The site on this target, an anti-sigma factor antagonist from Actinomycetes, posed a problem of mixed chemistry. Its helices exposed leucine, valine and isoleucine beside arginine, histidine and polar backbone groups, so an antibody had to cover a greasy surface while accommodating atoms that prefer water. All structures and binding outcomes described here came from computational prediction, and none was measured in an experiment.

Target sequence: MHVSHLAVSQHTTASGVHVLTLSGEIDYSSVAFAGWAFDSGAGDRCAPRTVIDFEHVTFMDCSGISFLVHAHRAAQEHDGWIRLANIAPPVQRLLHLVGLADLLPTYATLEAAFPS

Starting antibody Fv: VH: QVQLVQSGAEVKKPGSSVKVSCKASGYTFTNSLISWVRQAPGQGLEYLGIILPLIGWPNYNEKFKGRVTITADKSTSTAYMELSSLRSEDTAVYYCARINFELNDFDDDFHVWGQGTMVTVSS VL: DVVMTQSPLSLPVTLGQPASISCRSSQSLNSPYFPNALYWFQQRPGQSPRRLIYEGSKLDSGVPDRFSGSGSGTDFTLKISRVEAEDVGVYYCMQDVSKPWTFGQGTKLEIK

A model of the two together, with the target as the first chain:
């Protein structure tokens, strides 16, 4: 599933963790699509526990942060969490700048982001 | 032509509040963040906090939490910093600075600064 | 808070001679994602701060190449290979590895 420069795929693990995989560019014109995919993770609402995989994200601006804040707030409403996998150094720096680094746990690999 | 223009100097009494404005032009206001830094006379720089105007998301230096409020008005492309319960040690020049971030480009963080707003707290 | 310590605090320099400013942090400014999370700023008299260096060593656009940054971990240096009259001002280092962002005390560069 995609818009012109952002592709989204998603699945749910056997343990009920939602995996949202983003590929391409997260910007003003694509961020609403990422938001829609996240919001639909459990049918008519977001899944409570989501790992967002950034391995193939090639560009992100401040609209990407607005998406992550939205996802964090929505997960918290359902007593859940958001975890970020495969975060590139520039994304990690942006999370640091906005004070999200302590709120959104980051992991070097997708496998590391799953609860044990 | 990217600019941050701040409101004028203020003289305040201890215990009062001050609200400094920072009007942005030359770029899309919601595409970046505004940070606030102060400088007491003859002294160094001190970070106060930051805001993401797109969603009104602030983050504060804990030293000032409870006294500082940072907001943004998207319709006027203006950020605000309000400091309450003023003390004489809050006498400083207050600066806003732009942080523009893209995944492949960090070269605009703290590149554009407002001209500064002198706030004097005296009896 | 991460403490940033600059030396010297006052630096008189003869025109055309080199200058060197040291900045030491109370903890490492390295991370797996952002090695050398350190900025250098210049503040000319009566002006707002201006960024010179980011990531410890990368020059901002429009900054003369007589400026250079080096160091890693806890020890960082700003160098000016040949001081010019327009270099007068106060120089600050800042860390962005840990909140709150903290600055060094400043180094006042003067022409003697």
């Amino acid at each position: 599933m995609h818009v012109s420069h952002l592709a989204v795929s998603q699945h749910t693990t056997a343990s009920g963790v939602h995996v949202l995989t983003l590929s391409g560019e997260i910007d003003y014109s694509s961020v609403a699509f990422a938001g829609w995919a996240f919001d639909s993770g459990a049918g008519d609402r977001c899944a409570p526990r989501t790992v967002i995989d950034f391995e193939h994200v090639t560009f992100m601006d401040c609209s990407g942060i607005s998406f992550l804040v939205h996802a964090h707030r929505a997960a918290q409403e359902h007593d859940g969490w958001i975890r970020l996998a495969n975060i590139a150094p520039p994304v990690q720096r942006l999370l640091h700048l906005v004070g999200l680094a302590d709120l959104l746990p980051t992991y070097a690999t997708l496998e590391a982001a799953f609860p044990s | 032509q990217v600019q941050l223009v701040q409101s004028g100097a203020e003289v305040k009494k201890p215990g009062s509040s001050v609200k400094v404005s920072c009007k942005a032009s030359g770029y899309t206001f919601t595409n970046s963040l505004i940070s606030w830094v102060r400088q007491a006379p003859g002294q160094g720089l001190e970070y106060l906090g930051i805001i993401l105007p797109l969603i009104g998301w602030p983050n504060y230096n804990e030293k000032f939490k409870g006294r500082v409020t940072i907001t943004a008005d998207k319709s006027t492309s203006t950020a605000y910093m309000e400091l309450s319960s003023l003390r004489s040690e809050d006498t400083a020049v207050y600066y806003c600075a732009r942080i523009n971030f893209e995944l492949n480009d960090f070269d605009d963080d703290f590149h554009v600064w407002g001209q500064g707003t002198m706030v004097t707290v005296s009896s | 808070d991460v403490v940033m310590t600059q030396s010297p605090l006052s630096l008189p320099v003869t025109l055309g001679q080199p200058a060197s400013i040291s900045c030491r942090s109370s903890q490492s400014l390295n991370s797996p994602y952002f090695p050398n999370a350190l900025y250098w700023f210049q503040q000319r008299p009566g002006q707002s701060p201006r960024r010179l260096i980011y990531e410890g060593s990368k020059l901002d656009s429009g900054v003369p190449d007589r400026f250079s940054g080096s160091g890693s971990g806890t020890d960082f240096t700003l160098k000016i290979s040949r001081v010019e009259a327009e270099d007068v001002g106060v120089y600050y280092c800042m860390q962005d590895v840990s909140k709150p962002w903290t600055f060094g005390q400043g180094t006042k560069l003067e022409i003697k």

Numbering runs sequentially along each chain. Antibody residues are marked VH or VL, and unmarked residues belong to the target. In the starting model, CDR-H2 lay along the helix bearing Cys62 and Val69, CDR-H3 reached Phe59 and Pro90, and VL met the stretch from Gln92 to Leu97.

## Mutant 1

VH Asn31Trp/Leu33Ile with VL Tyr33Leu ranked worse than the starting design. The large VH Trp31 only grazed Asp61 and Cys62, while VH Ile33 still met Val98 and VL Leu33 still met Gln92. Contacts shifted elsewhere, with VH Phe101 trading Pro90 for Cys62 and VH Leu103 leaving Val57 and Thr58. No single change could be blamed.

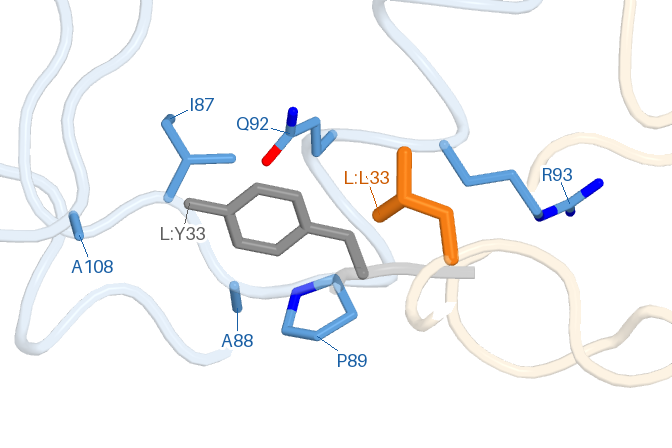
VL Tyr33Leu near Pro89, Gln92 and Arg93, with the old side chain gray, the new one orange and target residues blue. Here and below, any dashes link polar atoms that lie close in one sampled model; some don't hold up in repeat predictions, and the text doesn't count them.

## Mutant 2

VH Asn31Ser ranked about level with the start. Like asparagine, serine only brushed Cys62, and it also skimmed Tyr28. Hydrogen bonds to the backbone of Thr58 and His96 disappeared elsewhere without evident cost. The change was not kept.

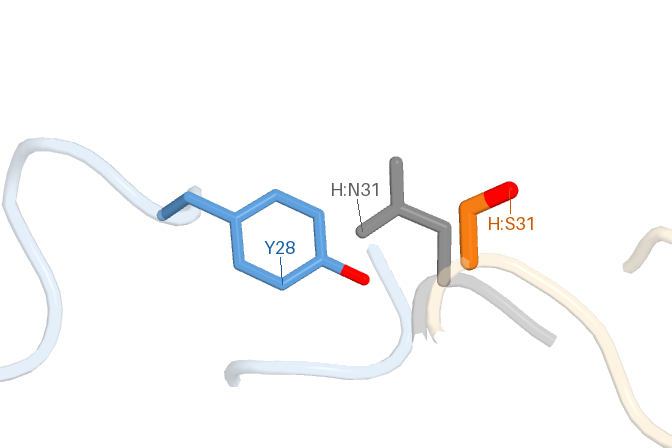
VH Asn31Ser beside target Tyr28.

## Mutant 3

For VH Leu52Trp/Ile55Leu/Glu102Gln, the predicted effect was strongly negative. In the start, VH Leu52 had rested against Cys62 and Ile65, VH Ile55 against Ser66 and Val69, and VH Glu102 against Phe59. The mutant could not be placed reliably on the target. Tryptophan may have crowded the helix, but there were no trustworthy new contacts to test that idea.

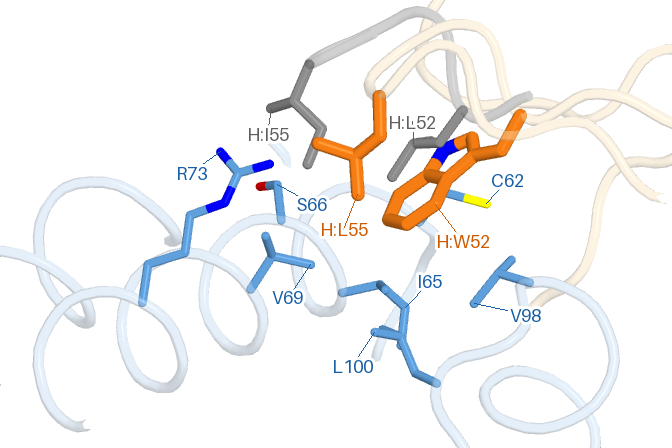
VH Leu52Trp/Ile55Leu with target Cys62, Ile65, Ser66 and Val69.

## Mutant 4

VH Phe101Val left the ranking essentially unchanged. Valine kept the ring's contact with Leu94 and exchanged Pro90 for Cys62. VH Leu33 gained Leu97, while VH Leu103 lost Val57, Thr58 and its backbone hydrogen bond with Met60. Gains and losses apparently balanced, and the start remained the best design so far.

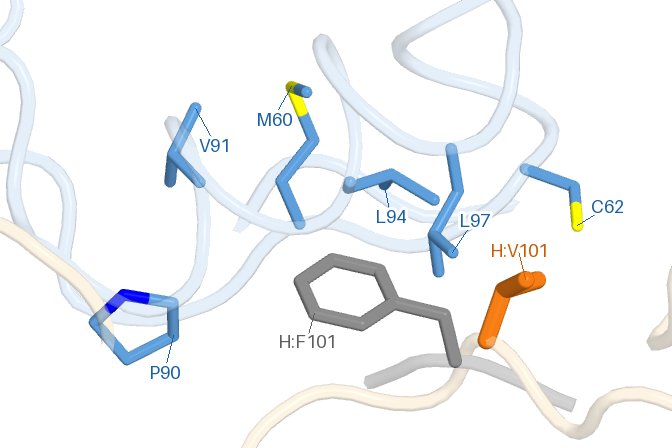
VH Phe101Val among target Cys62, Pro90 and Leu94.

## Mutant 5

VH Ile50Tyr/Leu103Trp/Phe106Val ranked lower than the start. VH Tyr50 and VH Trp103 made hydrogen bonds to the backbone of Leu97 and Thr58, respectively. However, VH Val106 gave up the ring's contacts with Pro90 and Arg93, and VH Trp57 lost its bond to the Val98 backbone. New hydrogen bonds must repay the cost of displacing water, and these apparently did not offset the losses.

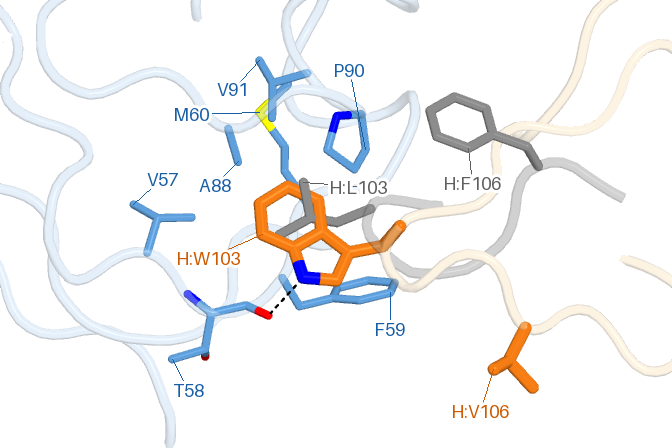
VH Leu103Trp/Phe106Val with target Thr58, Phe59, Met60 and Pro90.

## Mutant 6

Combining VH Ser32Glu/Leu52Ile with VL Val97Ile had a negative predicted effect. VH position 32 and VL position 97 stayed on the fringe. VH Ile52 touched Val98 instead of Cys62 and Ile65, and the salt bridge from VL Asp96 to Arg93 vanished. Isoleucine branches closer to the backbone than leucine, which may have spoiled the fit, although this change was not tested alone.

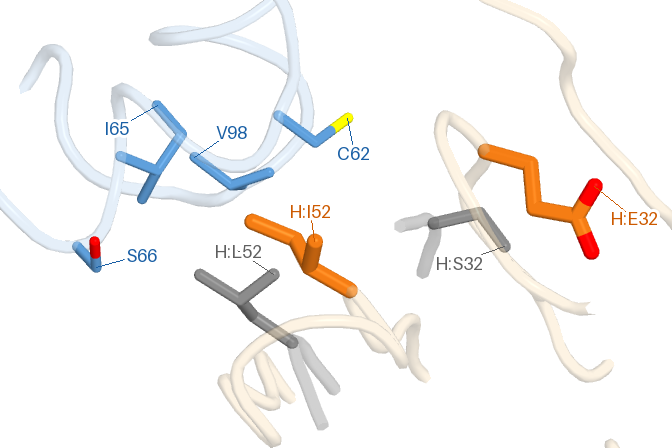
VH Ser32Glu/Leu52Ile near target Cys62, Ile65 and Val98.

## Mutant 7

VH Ile55Ser/Phe101Val with VL Lys99Leu ranked higher than the start. The smaller VH Ser55 retained Ser66 and Val69, and VH Val101 again met Cys62 and Leu94. VL Lys99 had hydrogen-bonded to the backbone of His96 and Leu97; leucine bonded to His96 through its own backbone and lay against both residues, adding nonpolar cover to Leu97. VH Leu33 and VH Asn59 also engaged Leu97.

Since VH Phe101Val alone had been neutral, the gain probably required at least one of the other changes. All three were carried forward.

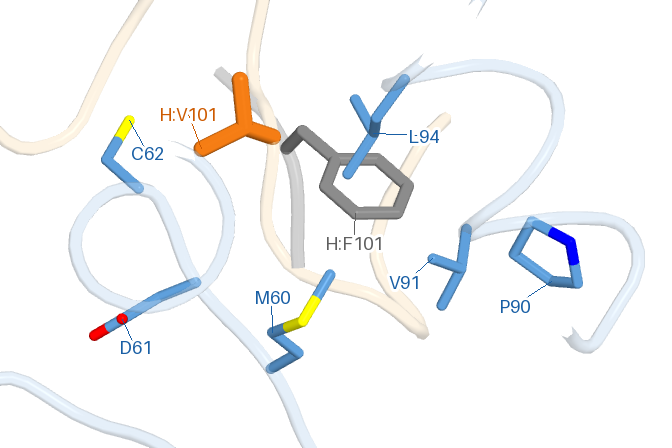
VH Phe101Val with target Met60, Cys62, Pro90 and Leu94.

## Mutant 8

Against mutant 7, VH Trp57Phe/Leu103Arg/Asp108Pro ranked worse. Phenylalanine lacks the indole NH, so VH position 57 lost its hydrogen bond to the Val98 backbone, and the smaller ring no longer reached His72, Arg73 or Val98. VH Arg103 formed salt bridges with Glu25 and Asp27, and VH Pro108 touched Leu97, but these additions seemingly did not compensate.

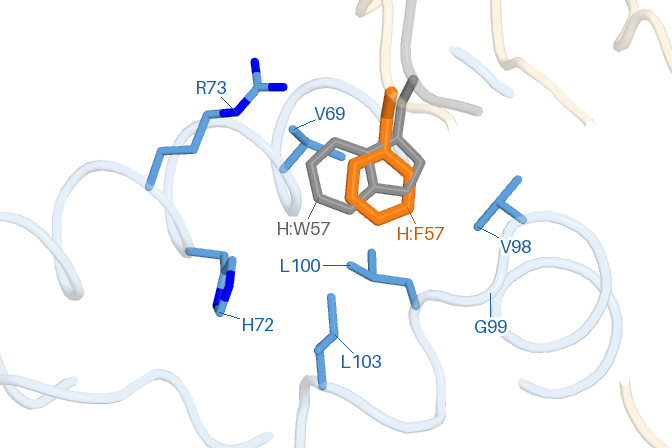
VH Trp57Phe amid target Val69, His72, Arg73, Val98 and Leu100.

## Mutant 9

The predicted effect of VH Leu103Gln/Phe106Tyr with VL Tyr33Asn was negative relative to mutant 7. VH Gln103 exchanged contact with Phe59 for a hydrogen bond to the Met60 backbone, and VH position 106 had no stable partner before or after. VL Asn33 merely skimmed Pro89 and Gln92, where tyrosine had covered both and Arg93. Reduced nonpolar contact was a plausible cause.

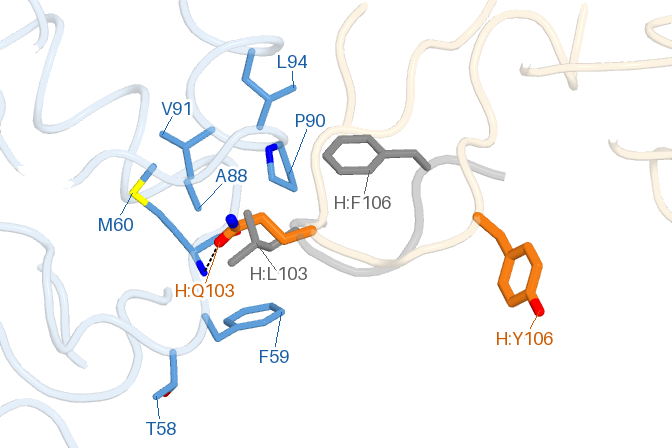
VH Leu103Gln/Phe106Tyr near target Phe59, Met60 and Pro90.

## Mutant 10

VH Ser55Ala ranked better than mutant 7 and became the best design so far. Alanine met the same Ser66 and Val69, while VH Phe106 gained contact with Arg93. Here the credit belonged to one change. A methyl group probably suited the surface beside Val69 better than a hydroxyl, which is costly to bury without a partner.

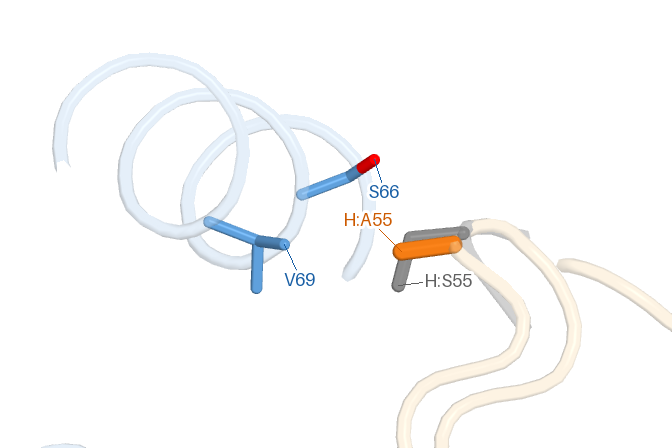
VH Ser55Ala against target Ser66 and Val69.

## Mutant 11

VH Thr28Ile made no appreciable difference to the ranking of mutant 10 and was not kept. Neither side chain at this CDR-H1 position held a lasting target contact, so the added hydrocarbon presumably had nothing to cover.

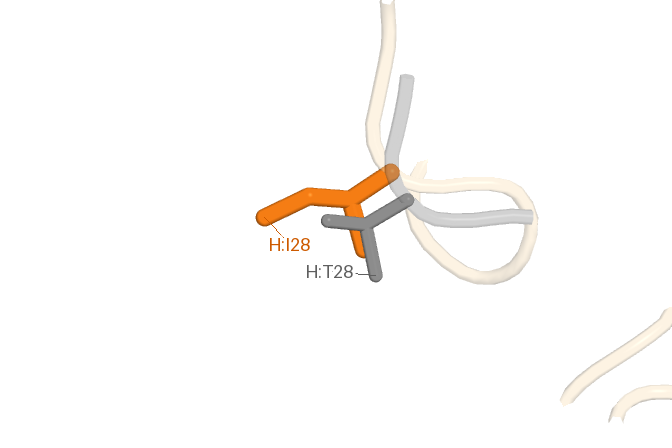
VH Thr28Ile, with no target residue near enough to draw.

## Mutant 12

VH Asn31Ser, now made in mutant 10, had a neutral predicted effect and was left behind. Both residues only grazed Cys62. As in the starting design, this position seemed too peripheral for a small polar exchange to matter.

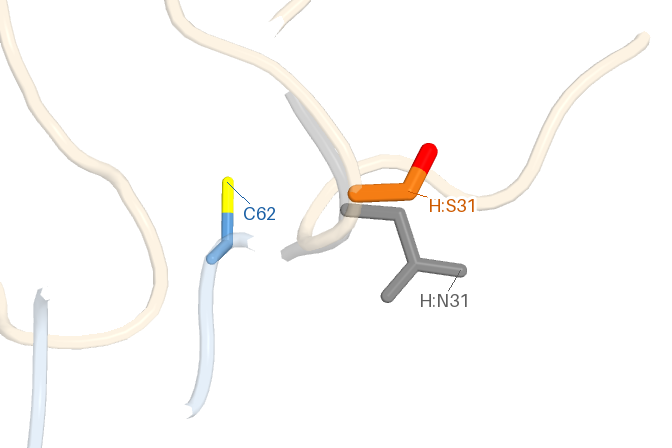
VH Asn31Ser next to target Cys62.

## Mutant 13

With VH Asp108Pro, the design ranked about the same as mutant 10, which was retained. Neither residue engaged the target steadily. The neighbouring VH Asp109 lost its salt bridge to Arg93, suggesting that this pairing was dispensable here.

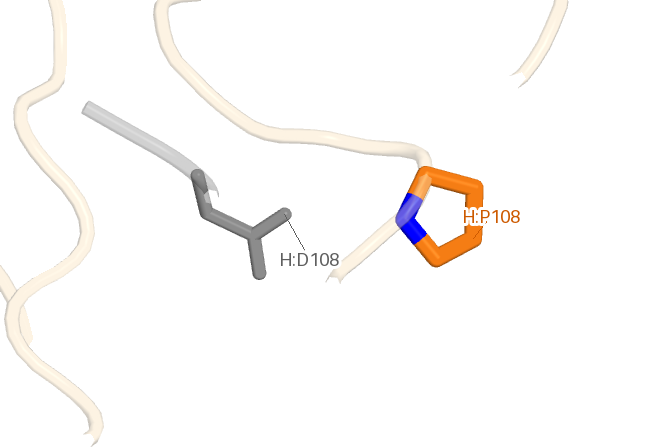
VH Asp108Pro, with the old binder laid onto the new pose and no target residue close enough to show.

## Mutant 14

VH Trp57Phe/Phe106Met with VL Trp101Pro ranked lower than mutant 10. VH Phe57 lost Arg73, target Leu103 and the bond to the Val98 backbone. VH Met106 kept Pro90 but not Arg93, and VL Pro101 gave up tryptophan's contact with Leu97. With several aromatic contacts removed together, the cost could not be divided among them.

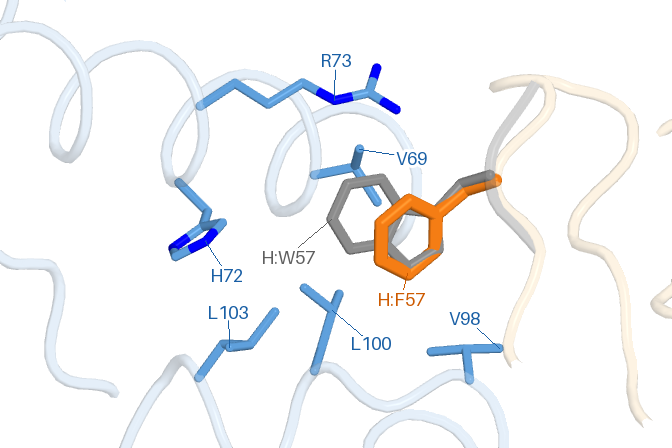
VH Trp57Phe with target Val69, Arg73, Val98 and Leu103.

## Mutant 15

VL Tyr33Asp ranked on a par with mutant 10 and was not adopted. Tyrosine had lain against Gln92, Arg93 and His96, whereas aspartate found no steady partner. The contacts did not explain why that loss was tolerated, a reminder that touching the target need not mean contributing much.

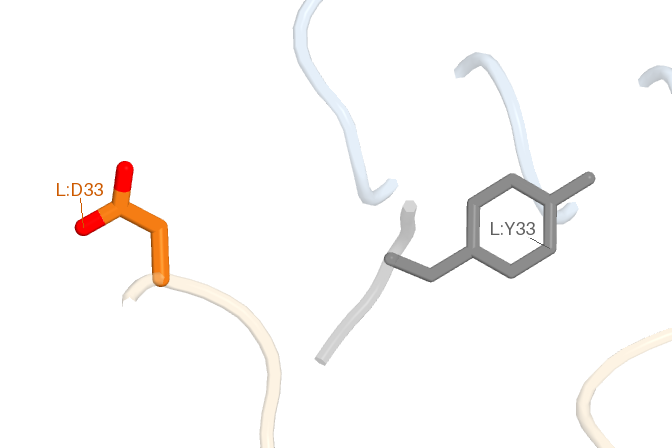
VL Tyr33Asp, with the old binder overlaid on the new pose and no target residue within drawing range.

## Mutant 16

For VH Trp57Phe/Phe106Tyr with VL Tyr33Asp, the predicted effect on mutant 10 was negative. VH Phe57 again lacked the Val98 hydrogen bond, VH Tyr106 lost Pro90 and Arg93, and VL Asp33 touched only Pro89. Because the VL change had been neutral alone, the VH changes were the likelier cause.

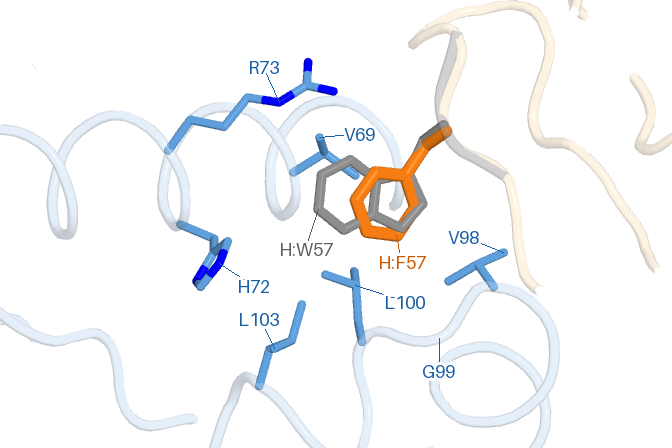
VH Trp57Phe beside target Val69, Val98, Gly99 and Leu100.

## Mutant 17

VH Ala55Leu/Pro58Ile/Val101Ile ranked far worse than mutant 10. VH Leu55 left Ser66 and Val69 and only brushed Ile65, VH Ile58 lost proline's faint contact with Val98, and VH Ile101 kept Leu94 but not Cys62. VH Leu33 also parted from Leu97 and Val98. Added bulk, or the loss of proline's rigidity, may have displaced CDR-H2.

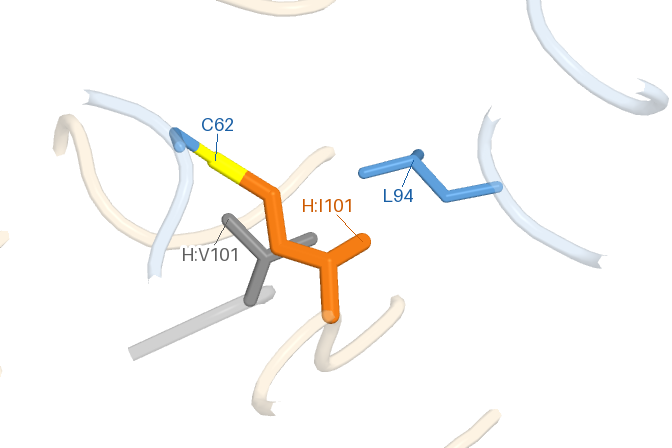
VH Val101Ile with target Cys62 and Leu94.

## The final design

Mutant 10 was the best overall, carrying VH Ile55Ala/Phe101Val and VL Lys99Leu. It ranked far better than the start, and its interface was predicted with moderate confidence.

Final sequence: VH: QVQLVQSGAEVKKPGSSVKVSCKASGYTFTNSLISWVRQAPGQGLEYLGIILPLAGWPNYNEKFKGRVTITADKSTSTAYMELSSLRSEDTAVYYCARINVELNDFDDDFHVWGQGTMVTVSS VL: DVVMTQSPLSLPVTLGQPASISCRSSQSLNSPYFPNALYWFQQRPGQSPRRLIYEGSKLDSGVPDRFSGSGSGTDFTLKISRVEAEDVGVYYCMQDVSLPWTFGQGTKLEIK

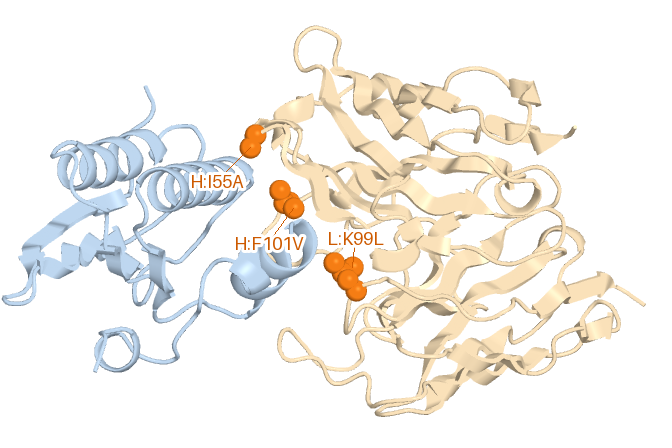
The whole final complex, with the target pale blue, the binder pale orange and side chains that differ from the start as orange spheres.

## What this target wants

The predictions favored nonpolar cover over both helical faces, with hydrogen bonds to the target backbone. VH Leu52 and VH Leu54 lined the Cys62 helix, and VH position 101 accepted valine or phenylalanine against Leu94. VH Leu33, VH Ile50, VL Leu99 and VL Trp101 surrounded Leu97, whose backbone bonded to VH Asn59. Arg93 met the rings of VH Phe106 and VL Phe34 and the charges of VL Asp96 and VH Asp109.

The clearest preference was for a small nonpolar residue at VH position 55, where alanine outranked serine. Tryptophan also appeared favored at VH position 57, spanning Val69 and Leu100 while bonding to the Val98 backbone.

The changes to avoid were less certain because they came in combinations. Leucine at VH position 55 appeared in both of the largest setbacks, and every mutant replacing VH Leu52, VH Trp57, VH Leu103 or VH Phe106 ranked lower. Single changes at peripheral VH positions 28, 31 and 108 offered no predicted gain.